Researcher: The target is a Bacteroidota PTS sugar transporter subunit IIA, possibly just one domain of it. The site is a mostly helical surface with an adjoining loop, and the binder is an antibody Fv.

Target sequence: MISFSINIEDEIGFHARTASLFAKKASTFNSDIFVEFNGKKVSAKSTLSLMTLGVKSRDQIMLIAEGSDEKEAHEALVSYIKNNFKE

Starting Fv: VH: QVQLVQSGAEVKKPGASVKVSCRASGYTPPIYLDSWVRQAPGQGLEWMGWILSSIAMTDYSQKLQGRVTMTTDTSTNTVYMELRTLQSDDTAVYYCARLNEDGGEEDDGFAADVWGQGTTVTVSS VL: DVVMTQSPLSLPVTLGQPASISCRSSQSLGSDYSNDDVNWFQQGPGQSPRRLIYKTSQRASGVPDRFSGSGSGTDFTLKISRVEAEDVGVYYCMQEDLMIITFGGGTKVEIK

Co-folded model of the target and the binder:
Amino acid sequence: MISFSINIEDEIGFHARTASLFAKKASTFNSDIFVEFNGKKVSAKSTLSLMTLGVKSRDQIMLIAEGSDEKEAHEALVSYIKNNFKE
Amino acid sequence: QVQLVQSGAEVKKPGASVKVSCRASGYTPPIYLDSWVRQAPGQGLEWMGWILSSIAMTDYSQKLQGRVTMTTDTSTNTVYMELRTLQSDDTAVYYCARLNEDGGEEDDGFAADVWGQGTTVTVSS
Amino acid sequence: DVVMTQSPLSLPVTLGQPASISCRSSQSLGSDYSNDDVNWFQQGPGQSPRRLIYKTSQRASGVPDRFSGSGSGTDFTLKISRVEAEDVGVYYCMQEDLMIITFGGGTKVEIK
Repeated sequence: MISFSINIEDEIGFHARTASLFAKKASTFNSDIFVEFNGKKVSAKSTLSLMTLGVKSRDQIMLIAEGSDEKEAHEALVSYIKNNFKE
Repeated sequence: QVQLVQSGAEVKKPGASVKVSCRASGYTPPIYLDSWVRQAPGQGLEWMGWILSSIAMTDYSQKLQGRVTMTTDTSTNTVYMELRTLQSDDTAVYYCARLNEDGGEEDDGFAADVWGQGTTVTVSS
Repeated sequence: DVVMTQSPLSLPVTLGQPASISCRSSQSLGSDYSNDDVNWFQQGPGQSPRRLIYKTSQRASGVPDRFSGSGSGTDFTLKISRVEAEDVGVYYCMQEDLMIITFGGGTKVEIK
């Protein structure tokens, strides 16, 4: 299990567009992937669940990856967030 | 086993507003998204927008932005669609639909495709 | 915005024969990680629509296996391997990309 705190730099945070992009990328990995914010932990593979977190621009989240490819998932998803949901 | 039941048919004059209700009965998962879709006589389906009731978040089609408002009353499991400044080409059957993502990570009560029965709105002078 | 174009607009078919409906998007669907956002719906006369296919090729619950979906990029297809009388109606493709929803114009399937 790998856990890492990271800030969301997107202008709006986790909303329909960014939540959808993140969930699609997270779904390419076999590991269980979660985002935790303000005591609420949700699957990062669910667009609707991510949107319910209410993460705004510059908020800090905890990214959690657990599974066979957890290292690859963590590295890819952290990079994705740092690149503002771009490759 | 969710059923979506809509309010009855409406006849309106141009310039008026209409508010259509859609009540869910049966199991409602903690997170759900409802879309509104309309169909003018003899025409295809047109998406109007969706509402994520748990946080009252909405998105509307660009065509209808500014004329449509979707709201929710989670205590009665009811969503509403209000369309303002009605014109004759707003004559249509209005559907609510729960078009949830199948195959998402959460399997707890994630509903399959469910449509309301439709509400006919006629705009005539 | 994505425009979904269906063909044919009208498809008269013989009972027991195959039918094929095409749907083309104005731009490649989905992110680089998935192109499985196309749904197919059937609307019988006087009825609400019902979903047949989701994620391009997955049959919805209770949909007979004579229905199949395929496609990628901009080109998507719904096939009925053997048309039955209950298959009449208008078929719509629908895309969902980044939670924006667009329907195709519809294909009317009728028994000749």

How do they meet?

Modeller: Every structure and outcome here is computed, not measured. Numbering is sequential along each chain; HC and LC mark the antibody's heavy and light chains, and unprefixed residues are the target's. HC I31, HC L33, HC W50, HC L52, HC I55 and HC M57 cover target A16, L48, M51 and T52. LC L98 lies against R17 and L21, LC M99 against A16, T47 and M51, and LC Y33 hydrogen-bonds to K25 and E87.

Researcher: The first candidate has HC L52F, HC E106N and HC D107K. The old leucine touches M51, the glutamate grazes S49, and the aspartate has no stable partner. Is this predicted to strengthen or weaken binding?

Modeller: It is predicted to strengthen it, so this becomes the parent, the design on which new substitutions are made and judged. HC F52 spans L48, M51 and T52, HC N106 hydrogen-bonds to the K45 backbone, and HC K107 stays free. The pose shifts: HC E101 bonds to S46 and meets L48, while HC I55 reaches M51 and, like HC I31, leaves T52. The ring plausibly covers the hydrophobic patch better, though no substitution is tested alone.

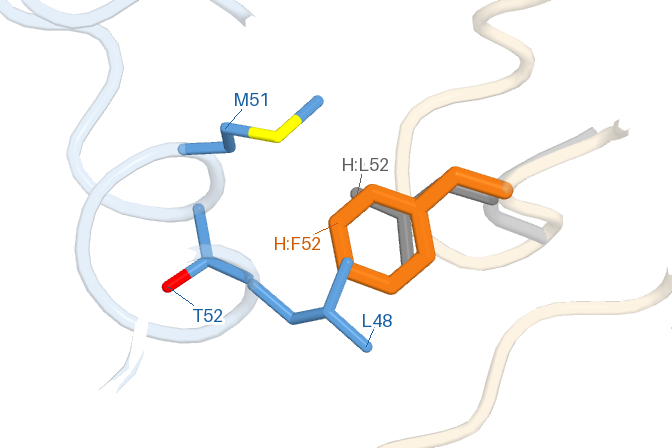
HC L52F beside target L48, M51 and T52, with the old side chain gray, the new one orange and target residues blue. Dashes in these pictures mark polar contacts in a single prediction; a bond that most other predictions lack is treated as absent in the text.

Researcher: Take HC N106Y, LC D32H and LC L98F. The asparagine bonds to the K45 backbone, the aspartate sits near like-charged E87, and the leucine contacts R17 and L21. Is predicted binding increased, decreased or unchanged?

Modeller: Greatly decreased. LC F98 keeps both partners, but the other new residues make no lasting contact. LC M99 loses T47, while LC D37 gains a salt bridge to K24. Losing the backbone bond may outweigh any relief of repulsion.

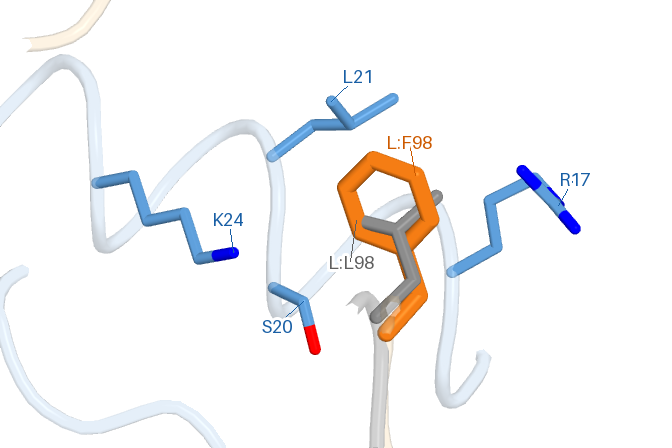
LC L98F with target R17, S20, L21 and K24.

Researcher: I only have budget for improvements. Does HC F52Y with HC N106Q qualify? The phenylalanine covers L48, M51 and T52, and the asparagine holds the K45 backbone.

Modeller: It doesn't; predicted binding falls sharply. HC Y52 loses T52. HC Q106 touches target D32 and K45 and hydrogen-bonds to S43 and the target I33 backbone, while LC D37 and LC D97 pair with K24. These added contacts don't explain the drop, although a hydroxyl may be costly against a hydrophobic patch.

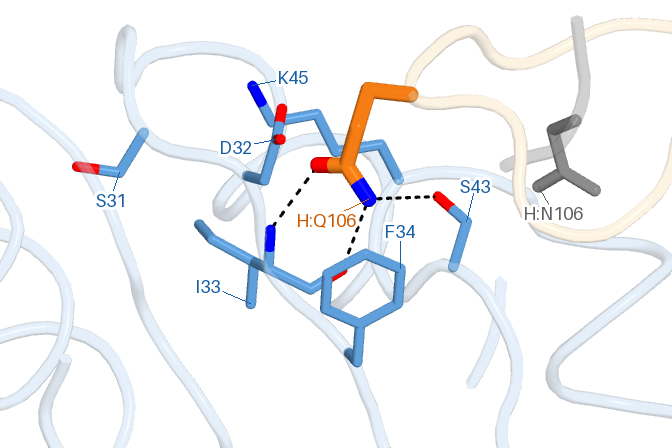
HC N106Q with target D32, I33, S43 and K45, the parent overlaid on the new pose.

Researcher: Is HC Y32R with LC N35R and LC E96G better, worse or the same as the parent? The tyrosine grazes L48, the asparagine grazes K24, and the glutamate forms a salt bridge with K24.

Modeller: Predicted to be worse. None of the replacements engages the target, though LC D97 picks up K24 and HC E101 adds contacts to S46 and the T47 backbone. Removing an acid and adding arginine near a lysine is probably unfavorable.

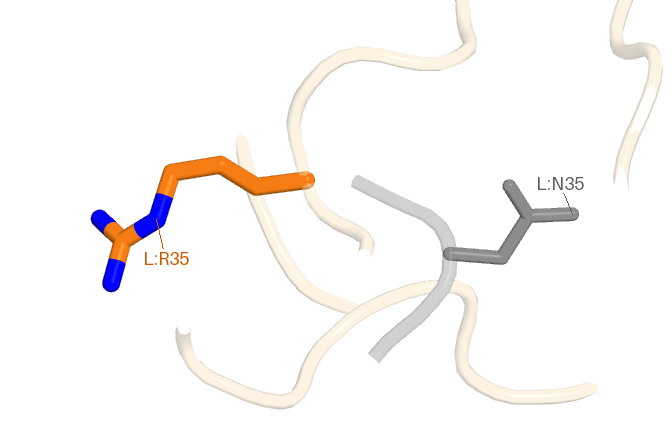
LC N35R, the parent overlaid on the new pose, with no target residue close enough to draw.

Researcher: Consider HC L33I, HC F52L and HC E101L. All three old residues touch L48; the phenylalanine also covers M51 and T52, and the glutamate bonds to S46. Stronger or weaker?

Modeller: Binding is predicted to weaken. HC I33 keeps L48, HC L52 retains only M51, and HC L101 disengages. In a shifted pose, HC I55 and LC M99 leave M51, while HC I31 finds T52 and HC D102 finds T47. Thinner hydrophobic coverage and the lost S46 bond are likely contributors.

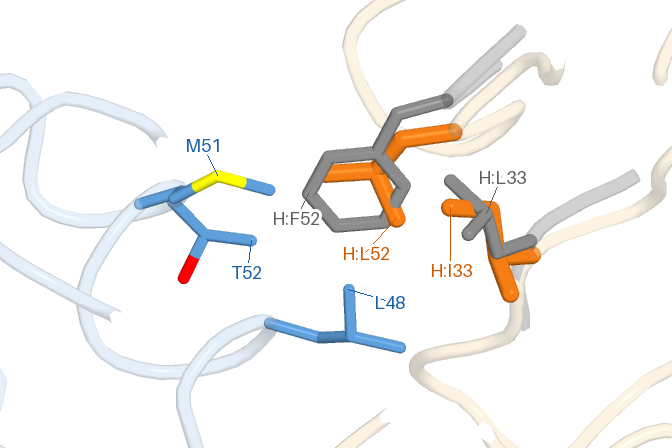
HC F52L and HC L33I with target L48, M51 and T52.

Researcher: Classify the effect of HC E101S with HC N106D. The glutamate contacts S46 and L48, and the asparagine bonds to the K45 backbone.

Modeller: Predicted binding is about unchanged, and the parent stays. HC S101 only brushes L48, and HC I55 loses M51. HC D106 makes a backbone-to-backbone bond with K45, rests against S46 and T47, and hydrogen-bonds to T47's backbone and side chain. Those gains may offset the losses.

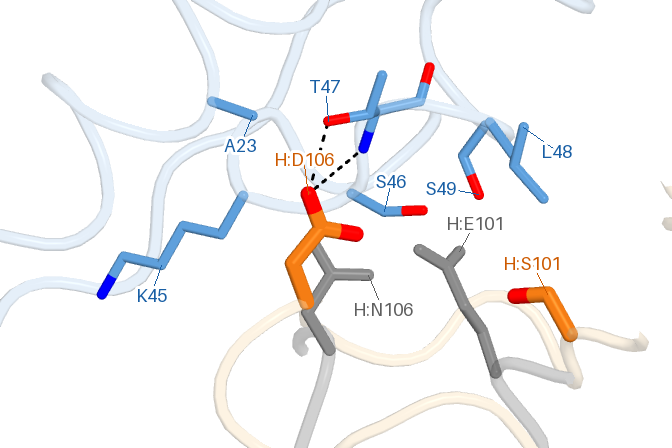
HC N106D and HC E101S with target K45, S46, T47 and L48.

Researcher: Does HC Y32Q with HC N106S and LC N35D earn a place in the budget? The old residues respectively skim L48, bond to the K45 backbone and skim K24.

Modeller: No, modelled binding goes down. None of the new residues holds a contact, the pose moves, and HC E101 loses S46 and L48. Serine may be too short to anchor the antibody to the target's loop.

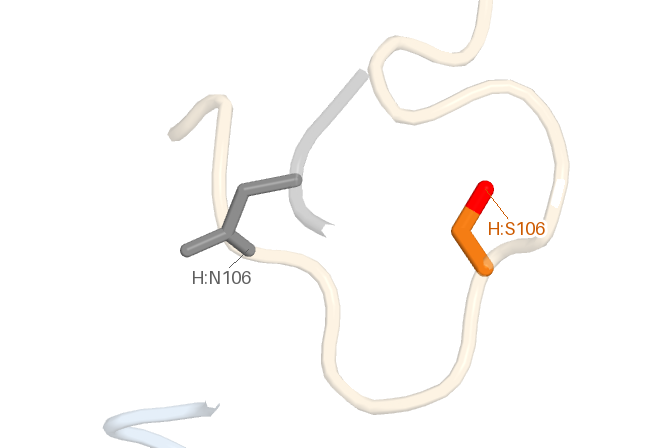
HC N106S, the parent overlaid on the new pose, with no target residue in drawing range.

Researcher: How does HC Y32G with HC I55Y and LC Y33S compare with the parent? There, HC Y32 brushes L48, HC I55 meets M51, and LC Y33 lies against K25 and T28.

Modeller: It is predicted to be far worse. HC Y55 touches T52 instead, and the glycine and serine make no stable contact. The pose shifts, with HC I31 gaining T52 and HC E101 losing L48. Stripping away both rings may cost packing and loop support.

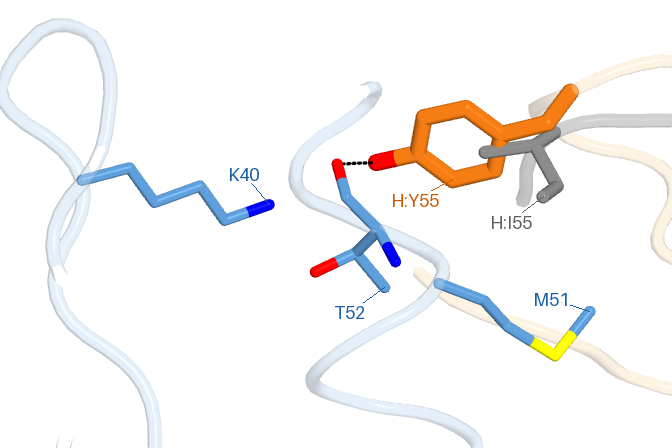
HC I55Y with target K40, M51 and T52.

Researcher: HC F52V and LC D32R replace the ring over L48, M51 and T52 and the acid near E87. Do they strengthen or weaken binding?

Modeller: They are expected to weaken it. HC V52 reaches only L48, and LC R32 scarcely meets E87. HC I31 and HC I55 take up T52 and HC M57 takes up M51, but these neighbors apparently cannot replace the ring.

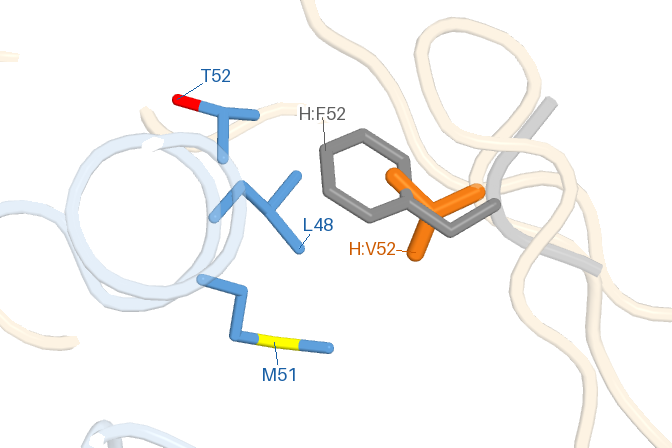
HC F52V with target L48, M51 and T52.

Researcher: Classify HC L99T with HC F110D and LC L98D. Both old HC residues lightly touch L48, and LC L98 rests on R17 and L21.

Modeller: Computed binding is greatly decreased. Both HC positions lose L48. LC D98 forms a salt bridge with R17 but gives up L21, and LC D37 and LC E96 add bonds to K24. New polar pairings seem a poor exchange for three hydrophobic side chains.

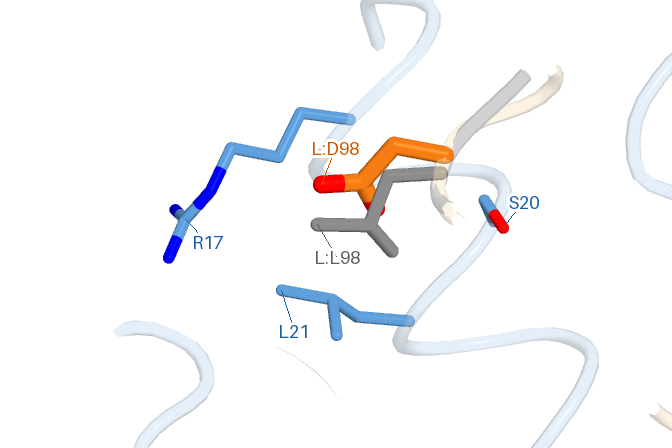
LC L98D with target R17, S20 and L21.

Researcher: Does HC L33I with HC E101D qualify as an improvement? Both old residues contact L48, and the glutamate also bonds to S46.

Modeller: It doesn't; predicted binding drops. HC I33 still meets L48, while HC D101 hydrogen-bonds to S46 and S49 but leaves L48. The shorter acid may sacrifice useful packing, or isoleucine's branching may fit less well.

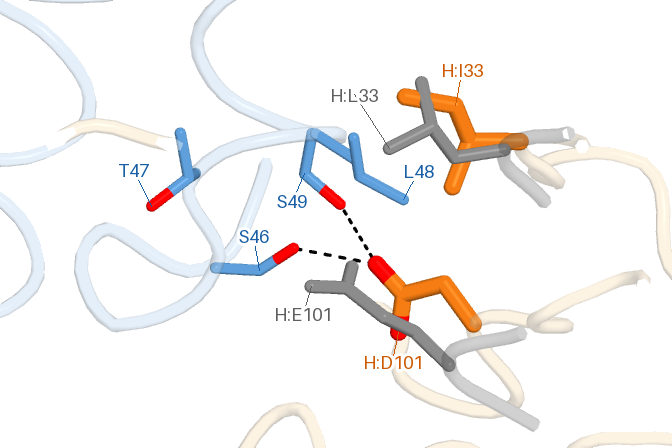
HC E101D and HC L33I with target S46, T47, L48 and S49.

Researcher: Is HC Y32F with HC W50F and LC M99S better, worse or the same? The tyrosine skims L48, the tryptophan covers A16 and M51, and the methionine contacts A16, T47 and M51.

Modeller: Far worse in the prediction. The antibody cannot be placed reliably, so its contacts are unknown. Shrinking two side chains around A16 and M51 may hollow out the interface.

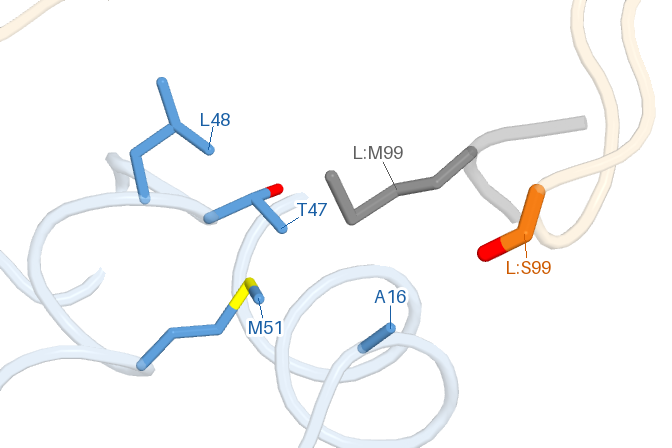
LC M99S overlaid on the parent's pose, with target A16, T47, L48 and M51.

Researcher: HC L33G, HC L99A and HC N106D replace a leucine against L48, another just reaching it, and the asparagine bonded to the K45 backbone. Stronger or weaker?

Modeller: Predicted to be much weaker, again with too uncertain a pose to read. HC N106D is tolerated alongside HC E101S, so suspicion falls on losing the leucines, which may support both the loops and the packing around L48.

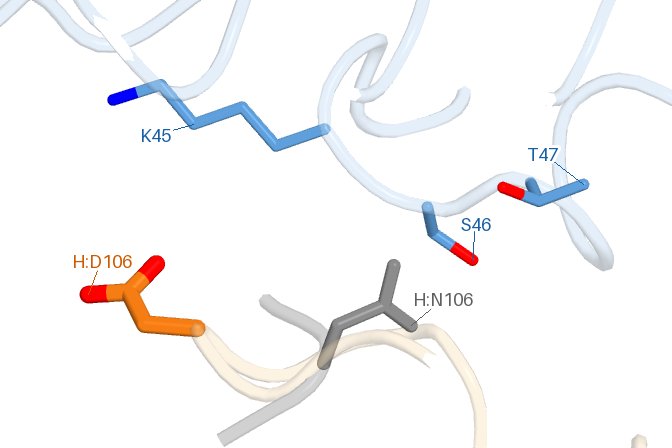
HC N106D overlaid on the parent's pose, with target K45, S46 and T47.

Researcher: HC F52Y and LC E96T alter the ring on L48, M51 and T52 and the acid paired with K24. Is binding increased, decreased or unchanged?

Modeller: Decreased, by prediction. HC Y52 keeps all three partners and adds a hydrogen bond to the L48 backbone. LC T96 loses K24, which pairs with LC D97. That substitute bridge may be poorer, or burying the hydroxyl may cost more than its bond returns.

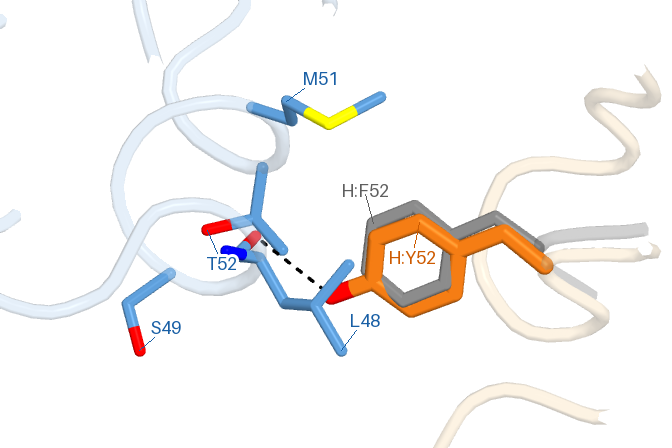
HC F52Y with target L48, S49, M51 and T52.

Researcher: Is HC W50I with LC Y33R worth my budget? The tryptophan sits against A16 and M51, the tyrosine against K25 and T28.

Modeller: No, expected binding falls steeply. HC I50 loses its partners, and LC R33 only grazes L21 and K24. HC M57 gains M51, but LC M99 loses T47. The rings probably supply packing that these replacements cannot, and nearby target lysines may repel the arginine.

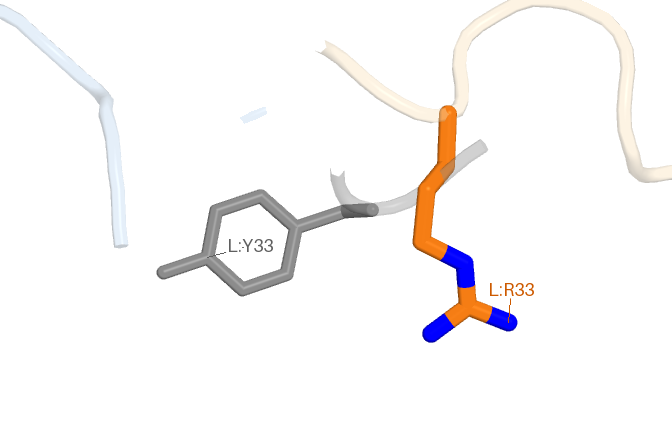
LC Y33R, the parent overlaid on the new pose, with no target residue near enough to show.

Researcher: How does HC Y32M with HC E101Y and LC L98Q compare? The tyrosine brushes L48, the glutamate contacts S46 and L48, and the leucine touches R17 and L21.

Modeller: It is predicted to be far worse. HC M32 still brushes L48, HC Y101 bonds to S46 and S49 but leaves L48, and LC Q98 keeps its partners while bonding to R17. LC Y33 bonds to Y80, and LC D37 and LC D97 pair with K24. The contacts don't account for so large a loss.

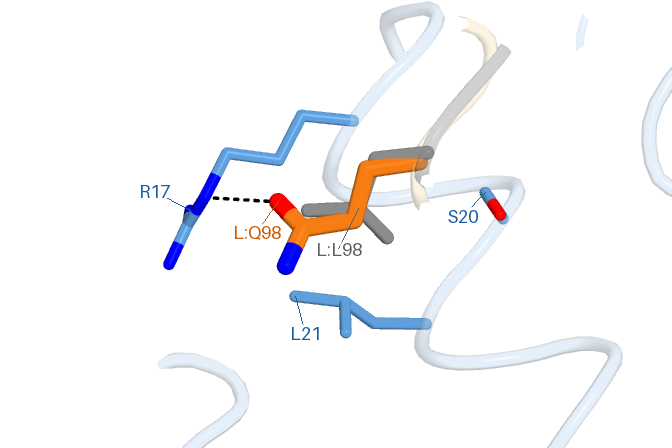
LC L98Q with target R17, S20 and L21.

Researcher: HC D108E and LC S31Y replace residues with no stable target contact. Do they strengthen or weaken binding?

Modeller: They are predicted to strengthen it, and both are kept. HC E108 remains free, while LC Y31 lies against L21 and K24. A ring on the leucine and the lysine's hydrocarbon stem plausibly extends the interface, though the two substitutions are not tested separately.

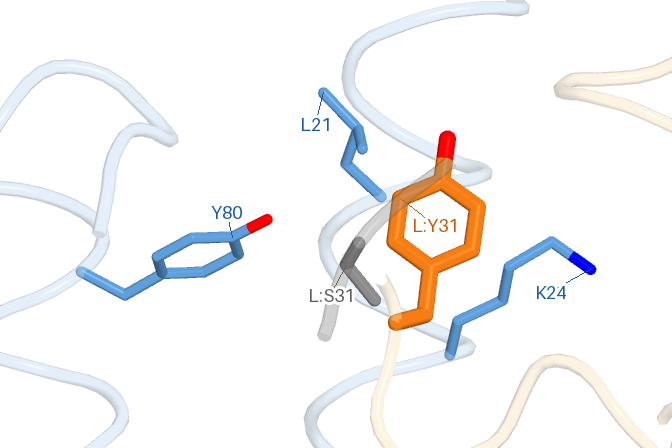
LC S31Y with target L21, K24 and Y80.

Researcher: Which design is best overall?

Modeller: That last candidate, carrying HC L52F, HC E106N, HC D107K, HC D108E and LC S31Y. Its predicted binding is far better than the starting design's, with moderate confidence in the modelled interface.

Final Fv: VH: QVQLVQSGAEVKKPGASVKVSCRASGYTPPIYLDSWVRQAPGQGLEWMGWIFSSIAMTDYSQKLQGRVTMTTDTSTNTVYMELRTLQSDDTAVYYCARLNEDGGENKEGFAADVWGQGTTVTVSS VL: DVVMTQSPLSLPVTLGQPASISCRSSQSLGYDYSNDDVNWFQQGPGQSPRRLIYKTSQRASGVPDRFSGSGSGTDFTLKISRVEAEDVGVYYCMQEDLMIITFGGGTKVEIK

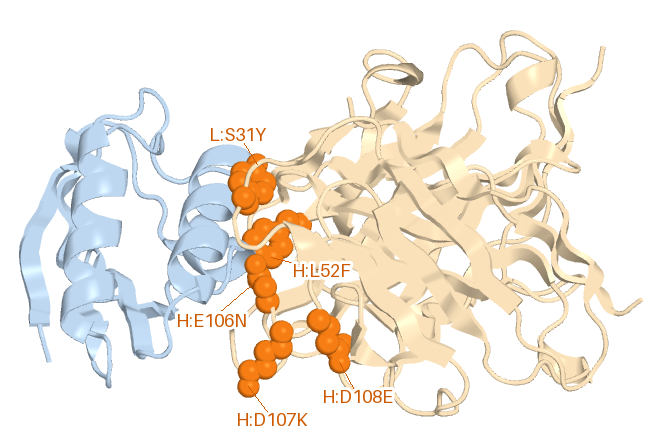
The final complex, with the target pale blue, the antibody pale orange and side chains that differ from the start as orange spheres.

Researcher: What does this target want from a binder?

Modeller: The predictions favor bulky hydrophobic coverage of A16, L48, M51 and T52, using aromatic HC W50, HC F52 and HC F110 alongside HC I31, HC L33, HC I55 and LC M99. Along K45, S46 and T47, they favor hydrogen-bonding partners such as HC E101 and HC N106. On the helix from R17 to T28, they favor leucine at LC 98, tyrosines at LC 31 and LC 33, and acids at LC 37 and LC 96 facing K24.

They argue against shrinking the hydrophobic residues or making them polar, adding a hydroxyl at HC 52, placing positive charge near K24 and K25, and trading packing for extra hydrogen bonds or salt bridges. Because every candidate combines substitutions, each preference at a single position remains an inference.